Biochemist: An arginine stands out among the glutamates on one helical face of this target, a COX assembly mitochondrial protein from Zingiberales. Our binder is an antibody Fv.

The target sequence is MGIEEGGGGASVAIPSGCGSLHRALLECHRRAGDPRQRSVLCRHLNRSLAECVVAECCPEESEAVRSLCSSAGTALKRSQCQRAQLALSVCLSSHQLPDS

The starting design is VH: EVQLQQSGPELVQPGASVKISCKTSGYSISRLSFHWVKQSHGKSLEWIGGIFPQVGATSYKQSFKDKATLTVDKSSSTAYMELNSLTSEDSAVYYCATRRHGYWGQGTLVTVSA VL: DILLTQSPAILSVSPGERVSFSCRASQSVYYRLHWFQQRINGSPRLLIEYVSSLASGIPSRFSGSGSGTDFTLTINSVESEDIADYYCQQSQEYPPTFGSGTKLEIK

Modelled complex:
């Protein structure tokens, strides 16, 4: 179940902006024949949903990472990417959803 | 609600520079990324670059790297874009927009006349 | 850069008709595909983000669908206020890019 929380096992509120991905993942799980097939066949959808939830919880930090980490660059650009990744990590920690 | 108010239209000569302002209200500028977009003559929209105050960094589309300079003044809650060495190809409407382009300024018409 | 191709360039319909706008990406943008409306003399306005999530204040007659490379914006019953240009935008890779647009006209 732990889509974004790394298998914490808690229910995760899916932001409204990620609803279509969530429904697609649920349909993929329903169609997959067993748990092993689910983990392989639905991996892309699970990753896409996780990325969507991150973008909705920490939109400014997520966009900064996508913009600043998208290309090879100077030492400065790599440093800016690292700072953006740290900022995202901090934001995710402070916005972790509680168990429900 | 975030509101973005841009500076008024500019009529300038080739070779000049222009600095467009985008004043924000309703949200802290230090937490917003600001993006600038060009629209030429009823054509599609083209992303110029973005500024990320939380990280202290800017990112530009390669074709605009030597054309545009993005800054933010936190004390006045204003984002700026400076365009240098203007040519007729720079005549366009320029928009500022917030993260994910959910909020847009009214646009600033820049006309470069020969 | 990811190219977004919108078709057709112009849609001409009667009030009350259902219309669909097509957007195709040169490579997968997964679900990072968004739609904007621009009325004459207006700024772009976000209609839909992440393929299908309606932005705040957008009427329910608008809807979006698709994934990967093929996306559709639909207006169930066109109203006269919907006369505008419509653009898709991808945010999967930087630089974000916009489609060439589809102009909606009312007969």
């Amino acid at each position: 179940m732990g889509i974004e929380e790394g298998g914490g096992g808690a229910s995760v509120a899916i932001p409204s902006g990620c609803g279509s991905l969530h429904r697609a993942l649920l349909e993929c799980h329903r169609r997959a024949g067993d748990p092993r097939q689910r983990s392989v066949l639905c991996r892309h959808l699970n990753r896409s949903l996780a990325e969507c939830v991150v973008a909705e919880c920490c939109p400014e930090e997520s966009e900064a990472v996508r913009s600043l980490c998208s290309s090879a660059g100077t030492a400065l650009k790599r440093s800016q990417c690292q700072r953006a990744q740290l900022a995202l990590s901090v934001c995710l920690s402070s916005h972790q959803l509680p168990d429900s | 609600e975030v509101q973005l108010q841009q500076s008024g239209p500019e009529l300038v000569q080739p070779g000049a520079s222009v600095k467009i302002s985008c004043k924000t209200s309703g949200y802290s500028i230090s937490r917003l990324s600001f993006h600038w977009v060009k629209q030429s003559h009823g054509k599609s929209l083209e992303w110029i670059g973005g500024i990320f105050p939380q990280v202290g960094a800017t990112s530009y589309k390669q074709s605009f790297k030597d054309k545009a300079t993005l800054t933010v003044d936190k004390s006045s809650s204003t984002a700026y874009m400076e365009l240098n060495s203007l040519t007729s190809e720079d005549s366009a409407v320029y928009y500022c927009a917030t993260r994910r382009h959910g909020y847009w300024g009214q646009g600033t018409l820049v006309t470069v006349s020969a | 850069d990811i190219l977004l191709t919108q078709s057709p360039a112009i849609l001409s319909v009667s009030p009350g008709e259902r219309v669909s706008f097509s957007c195709r990406a040169s490579q997968s943008v997964y679900y990072r595909l968004h739609w904007f409306q621009q009325r004459i003399n207006g700024s772009p306005r976000l209609l839909i983000e992440y393929v299908s999530s309606l932005a705040s204040g957008i009427p329910s007659r608008f809807s979006g669908s698709g994934s990967g490379t093929d996306f559709t914006l639909t207006i169930n019953s066109v109203e006269s206020e919907d006369i505008a240009d419509y653009y898709c935008q991808q945010s999967q890779e930087y630089p974000p890019t916009f489609g060439s647009g589809t102009k909606l006209e009312i007969k």

How does it sit?

Structural biologist: All structures and binding effects here are model predictions, not experimental findings. Numbering is sequential along each chain; antibody residues carry VH or VL, and the rest are the target's. That arginine, Arg66, lies against VL Arg32 and VL Tyr94, while VH CDR-H2 reaches from Glu61 to Ala84.

Biochemist: What does VH p.Ser33Arg do?

Structural biologist: It is predicted to be damaging. This CDR-H1 serine hydrogen-bonds to Glu60. Arginine might seem a natural partner for that acid, but the mutant has no reliable pose, so the cause is unclear.

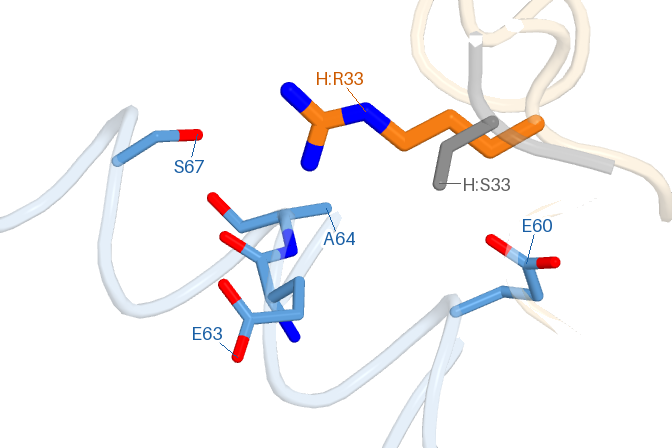
VH p.Ser33Arg near Glu60 and Glu63, with the old side chain gray, the new one orange and target residues blue. In every panel, a dashed line is a polar contact in that particular model; the discussion ignores those that don't recur across predictions.

Biochemist: And VH p.Leu32Val with VL p.Tyr30His and p.Tyr94Arg?

Structural biologist: Predicted affinity is lower, and the placement is uncertain. VL Tyr30 normally rests on His44, while VL Tyr94 in CDR-L3 hydrogen-bonds to Glu63 and packs against Arg66 and Ser67. A new arginine could repel Arg66, but no mutation is isolated.

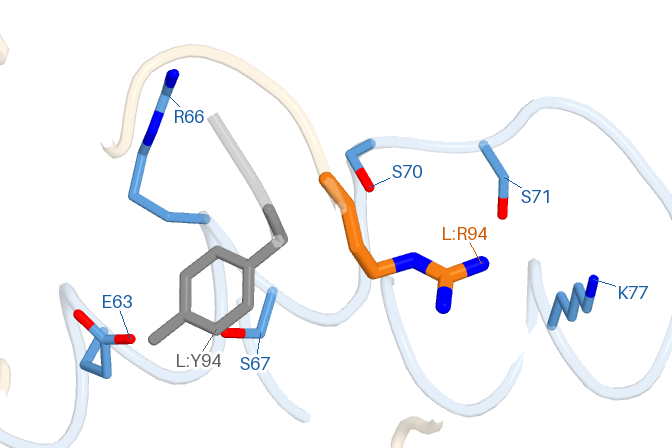
VL p.Tyr94Arg beside Glu63, Arg66 and Ser67.

Biochemist: How about VH p.Phe52Gly, p.Ser59Ala and p.Arg99Gly with VL p.Tyr50Glu?

Structural biologist: The set is predicted to be strongly deleterious, with no dependable pose. It removes the VH Phe52 ring from Ala64 and Ser67, and the VH Ser59 hydroxyl that bonds to Ser67. It also puts an acid near Glu56. Several causes are plausible.

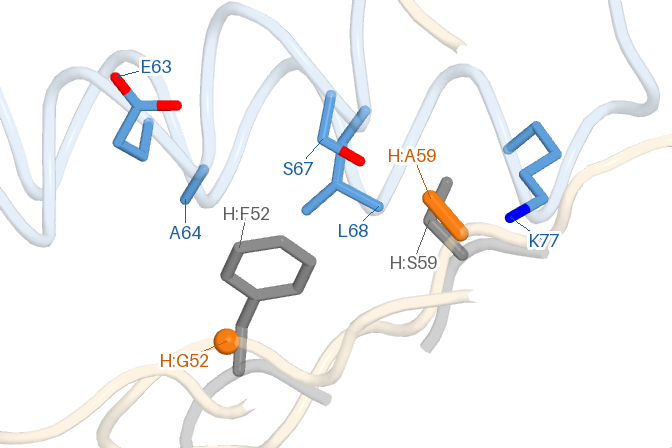
VH p.Phe52Gly and p.Ser59Ala near Ala64 and Ser67, laid onto the earlier design's pose.

Biochemist: What about VL p.Ser52Tyr?

Structural biologist: It is predicted to be neutral. The CDR-L2 serine has no stable contact, whereas tyrosine reaches Ser20, Leu21 and Ala24. Extra contact need not mean a better design, and we keep the starting sequence.

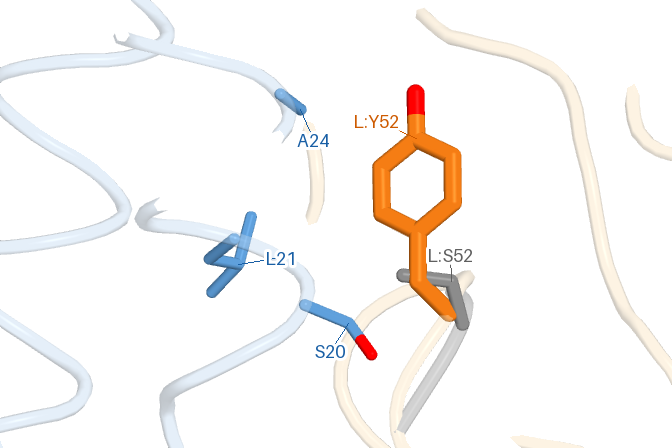
VL p.Ser52Tyr by Ser20, Leu21 and Ala24, with the old binder laid onto the new pose.

Biochemist: And VL p.Arg32Met?

Structural biologist: It is predicted to be tolerated, without gain, and is not kept. This CDR-L1 arginine forms a salt bridge with Glu63 but sits close to the positive Arg66. Methionine still packs on Arg66, so the lost attraction and relieved repulsion may cancel.

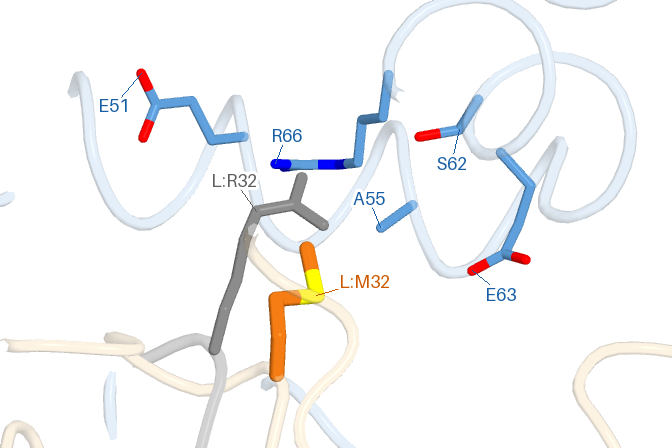
VL p.Arg32Met near Glu63 and Arg66.

Biochemist: What happens with VH p.Phe52Pro?

Structural biologist: Predicted affinity is far lower, and the complex cannot be modelled with confidence. Proline probably cannot replace the ring's cover over Ala64 and Ser67, and it may distort CDR-H2.

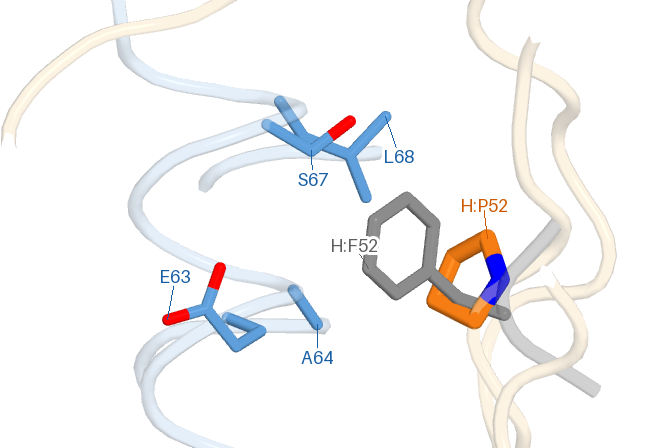
VH p.Phe52Pro near Ala64, Ser67 and Leu68.

Biochemist: And VH p.Arg99Gln?

Structural biologist: It is predicted to be advantageous and becomes the current lead. The CDR-H3 arginine only grazes Glu60, whereas glutamine hydrogen-bonds to it, and VH Phe52 gains contact with Glu63. A shorter, neutral amide may simply fit better, despite the acid nearby.

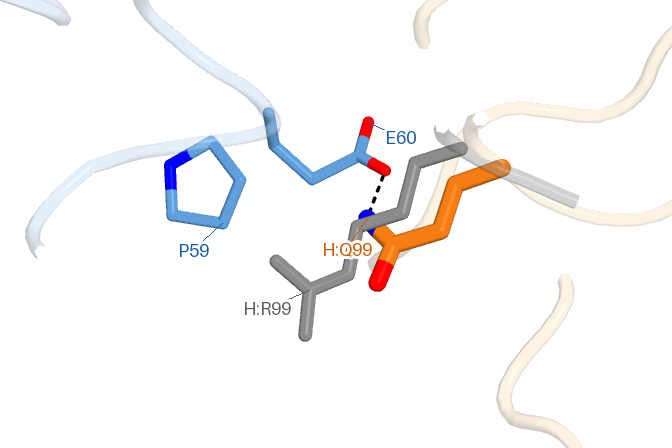
VH p.Arg99Gln beside Pro59 and Glu60.

Biochemist: From there, what of VH p.Gln54Leu with VL p.Arg32Pro and p.Tyr94Asp?

Structural biologist: Together they are predicted to be deleterious. The leucine packs on Glu61 and the aspartate bonds to Ser67, but both VL positions lose their Glu63 interactions and their packing on Arg66. The VL Gln92 backbone bond to Arg66 and the VH Gln99 bond to Glu60 also vanish. These losses probably outweigh the new contacts.

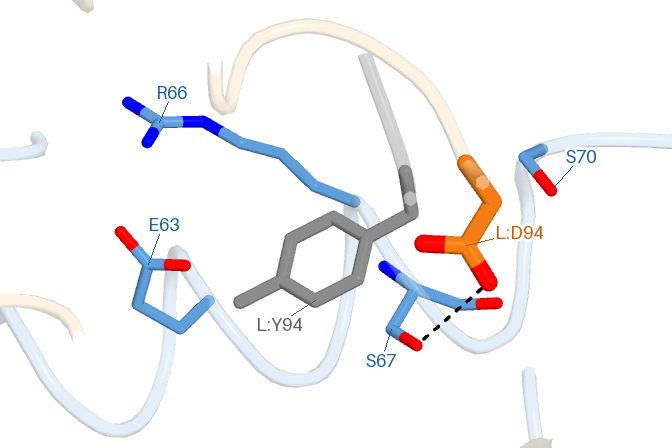
VL p.Tyr94Asp near Glu63, Arg66 and Ser67.

Biochemist: How does VH p.Ser33Tyr fare with VL p.Tyr31Phe and p.Gln92Asp?

Structural biologist: The mutant is predicted to be neutral, so the current lead stays. The new tyrosine keeps the backbone bond to Glu60, spreads over Glu63 and Ala64, and bonds to Ser67. However, VH Phe52 loses Glu63 and Ser67, suggesting the rings compete for one surface. The VL substitutions preserve contacts with Leu21 and Arg66, respectively.

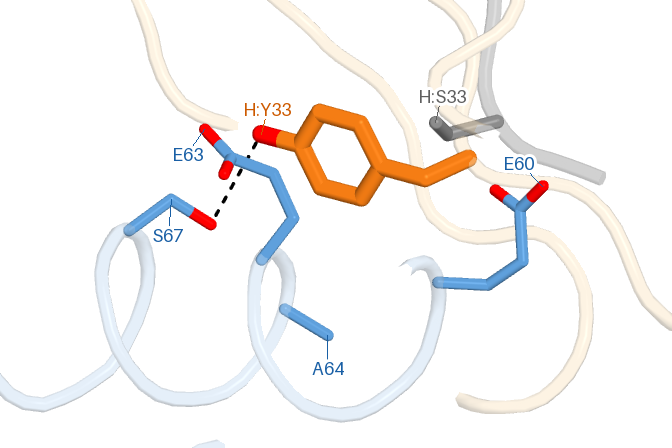
VH p.Ser33Tyr against Glu60, Glu63, Ala64 and Ser67.

Biochemist: And VH p.Ser28Asp and p.Ser33Tyr with VL p.Tyr31Phe?

Structural biologist: Predicted affinity is about the same, and nothing is kept. The two VH rings trade contacts as before. VH position 28 stays off the interface, while VL Phe31 leaves Leu21 and only brushes Ser48.

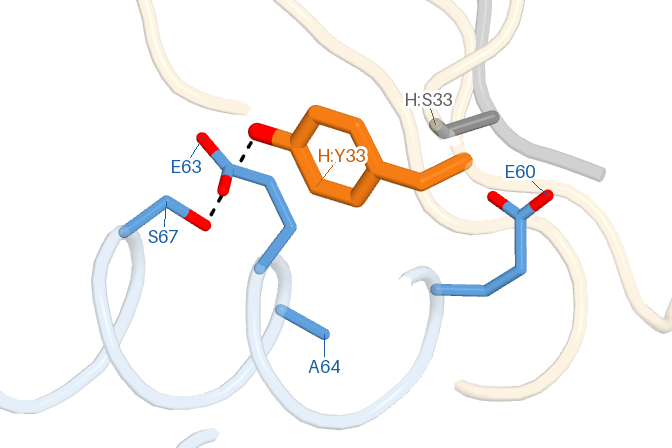
VH p.Ser33Tyr with Glu60, Ala64 and Ser67 nearby.

Biochemist: What about VH p.Leu32Arg, p.Phe52Trp, p.Val55Asp and p.Arg100Tyr?

Structural biologist: They are predicted to be severely damaging, leaving no credible pose. In the current lead, VH Leu32 rests on Glu60, and VH Val55 on Leu68 and Ala84. Aspartate would suit that nonpolar patch poorly, and tryptophan may crowd the helix, but neither is tested alone.

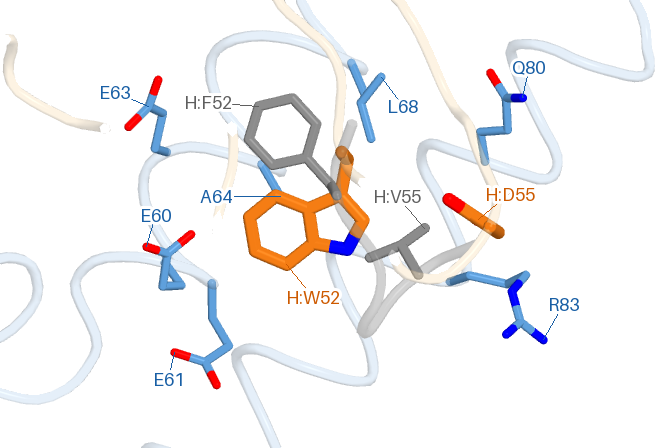
VH p.Phe52Trp and p.Val55Asp near Ala64, Leu68 and Arg83.

Biochemist: And VH p.Phe52Tyr and p.Ala57Val with VL p.Ser53Gln and p.Tyr94Ser?

Structural biologist: Predicted affinity is much lower, and the binding geometry is unresolved. Valine adds bulk where VH Ala57 meets Leu68 and Gln80, and serine removes the VL Tyr94 ring from Arg66. Either might contribute, though the mutations cannot be separated.

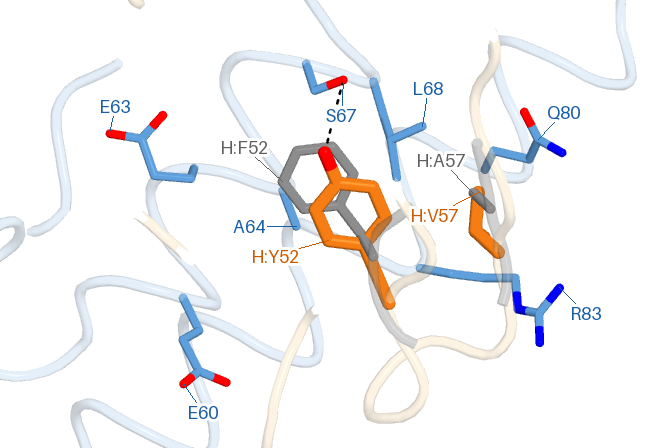
VH p.Phe52Tyr and p.Ala57Val near Ser67, Leu68 and Gln80.

Biochemist: How about VH p.Phe52Leu and p.Gln99Leu with VL p.Tyr31Ile?

Structural biologist: This mutant is predicted to be highly deleterious, with no trustworthy placement. Branched side chains replace the flat rings on Ala64 and Leu21, and leucine lacks the amide that bonds to Glu60. Hydrophobicity alone seems a poor substitute.

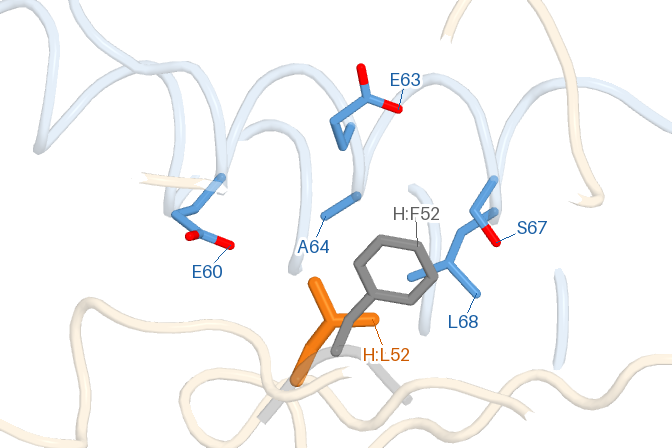
VH p.Phe52Leu near Glu63, Ala64 and Ser67.

Biochemist: What of VH p.Arg100Lys with VL p.Tyr31Phe and p.Ala55Gln?

Structural biologist: The combination is predicted to be beneficial and becomes the current lead. Lysine packs on Glu63, which arginine only skims. VL Phe31 extends from Leu21 to Glu51 and Cys52, and VL Tyr50 settles on Glu56, while VL Gln55 makes no lasting contact. Better packing may explain the gain, even though VH Gln99 loses its Glu60 bond. Phenylalanine appears in neutral mutants too, so it cannot take sole credit.

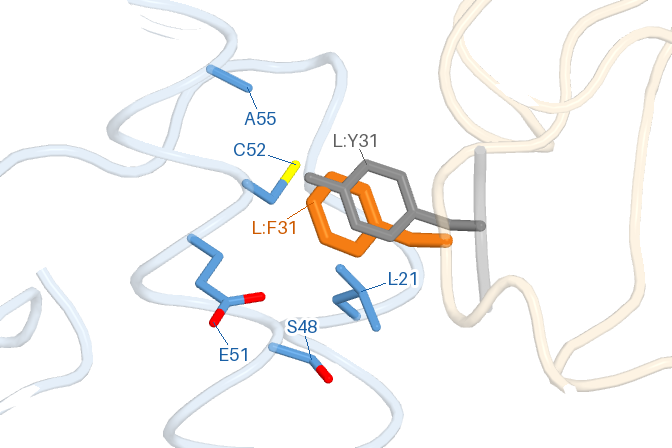
VL p.Tyr31Phe beside Leu21, Glu51 and Cys52.

Biochemist: And VH p.Ser33Tyr, p.Val55Glu and p.Gly56Ile?

Structural biologist: Predicted affinity is sharply lower, without a convincing pose. The tyrosine is tolerated in earlier mutants, so suspicion falls on CDR-H2. Glutamate replaces the valine packed on Arg83 and Ala84, and isoleucine may strain the loop at the former glycine.

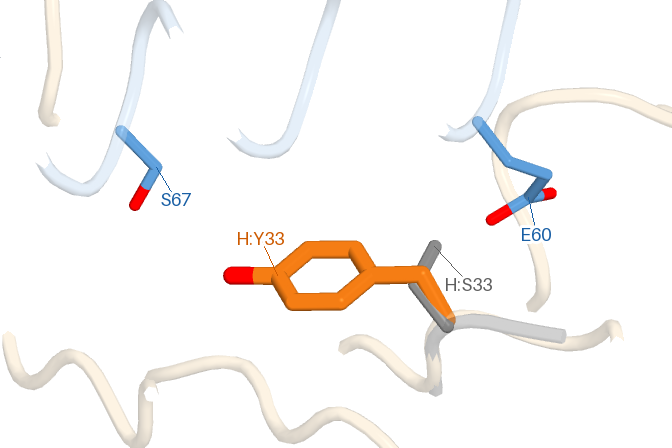
VH p.Ser33Tyr near Glu60 and Ser67, laid onto the earlier design's pose.

Biochemist: What about VH p.Ala57Tyr and p.Lys100Val with VL p.Tyr94Arg?

Structural biologist: They are predicted to be very damaging, and no pose is secure. Tyrosine may be too large beside Leu68 and Gln80, valine removes a positive charge near Glu63, and arginine again replaces the ring next to Arg66. Their individual shares are unknown.

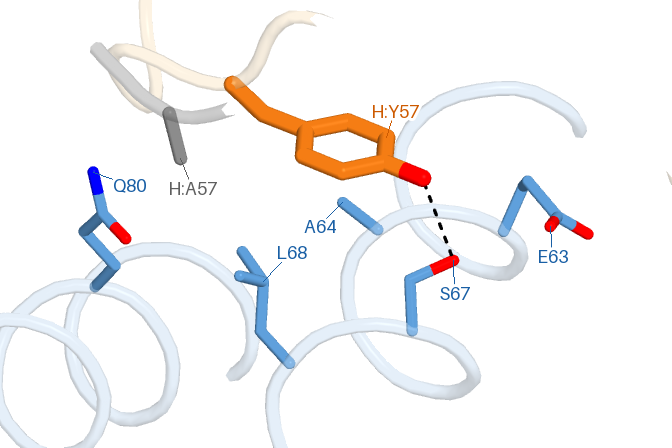
VH p.Ala57Tyr near Leu68 and Gln80.

Biochemist: And VH p.Phe52Tyr, p.Gly56Asp and p.Ser59Ala with VL p.Tyr30Asp?

Structural biologist: Predicted affinity is higher, and all four are kept. VH Tyr52 retains the ring packing, reaches Leu68 and hydrogen-bonds to Ser67, perhaps replacing the bond VH Ser59 gives up. VH Asp56 and VH Thr58 form backbone hydrogen bonds with Arg83 and Lys77, respectively. VL Asp30 bonds to Ser48, where tyrosine has no stable contact in the previous lead, although it sits near the like-charged Glu51. The gain belongs to the set, since VH Tyr52 also appears in a much poorer mutant.

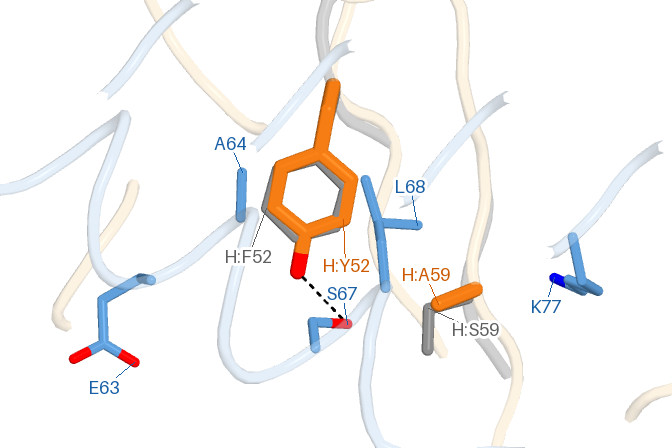
VH p.Phe52Tyr and p.Ser59Ala near Ser67, Leu68 and Lys77.

Biochemist: Which design is best overall?

Structural biologist: That one, which is predicted to bind far better than the start, with moderate confidence in its interface.

Its sequence is VH: EVQLQQSGPELVQPGASVKISCKTSGYSISRLSFHWVKQSHGKSLEWIGGIYPQVDATAYKQSFKDKATLTVDKSSSTAYMELNSLTSEDSAVYYCATQKHGYWGQGTLVTVSA VL: DILLTQSPAILSVSPGERVSFSCRASQSVDFRLHWFQQRINGSPRLLIEYVSSLQSGIPSRFSGSGSGTDFTLTINSVESEDIADYYCQQSQEYPPTFGSGTKLEIK

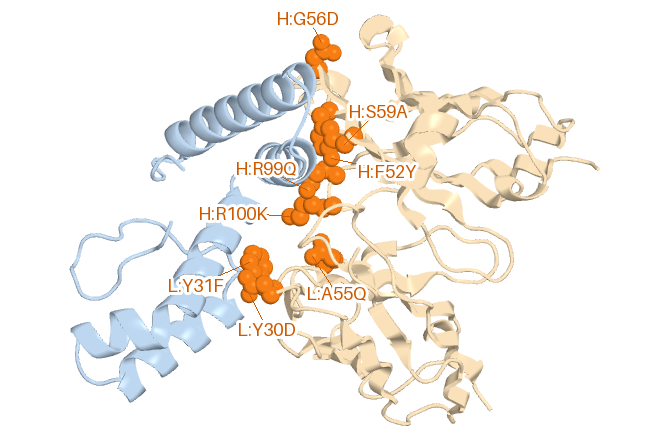
The final complex, with the target pale blue, the binder pale orange and side chains that differ from the start as orange spheres.

Biochemist: So what does this target want from a binder?

Structural biologist: The predictions favor rings laid against its helices, edged with hydrogen bonds: phenylalanine or tyrosine at VH 52 over Ala64 and Ser67, tyrosine at VL 94 by Glu63 and Arg66, and an aromatic at VL 31 on Leu21. Near Glu60, they favor serine at VH 33 and neutral glutamine at VH 99. The best design also has lysine at VH 100, compact nonpolar residues at VH 55 and 57, and aspartates at VH 56 and VL 30, though these are never tested singly.

They argue against proline at VH 52 and against arginine at VH 33 or 99, however inviting the glutamates look. Less certainly, since the evidence comes from combined mutations, they disfavor losing the VH 52 or VL 94 ring, placing an acid at VH 55, or enlarging VH 57.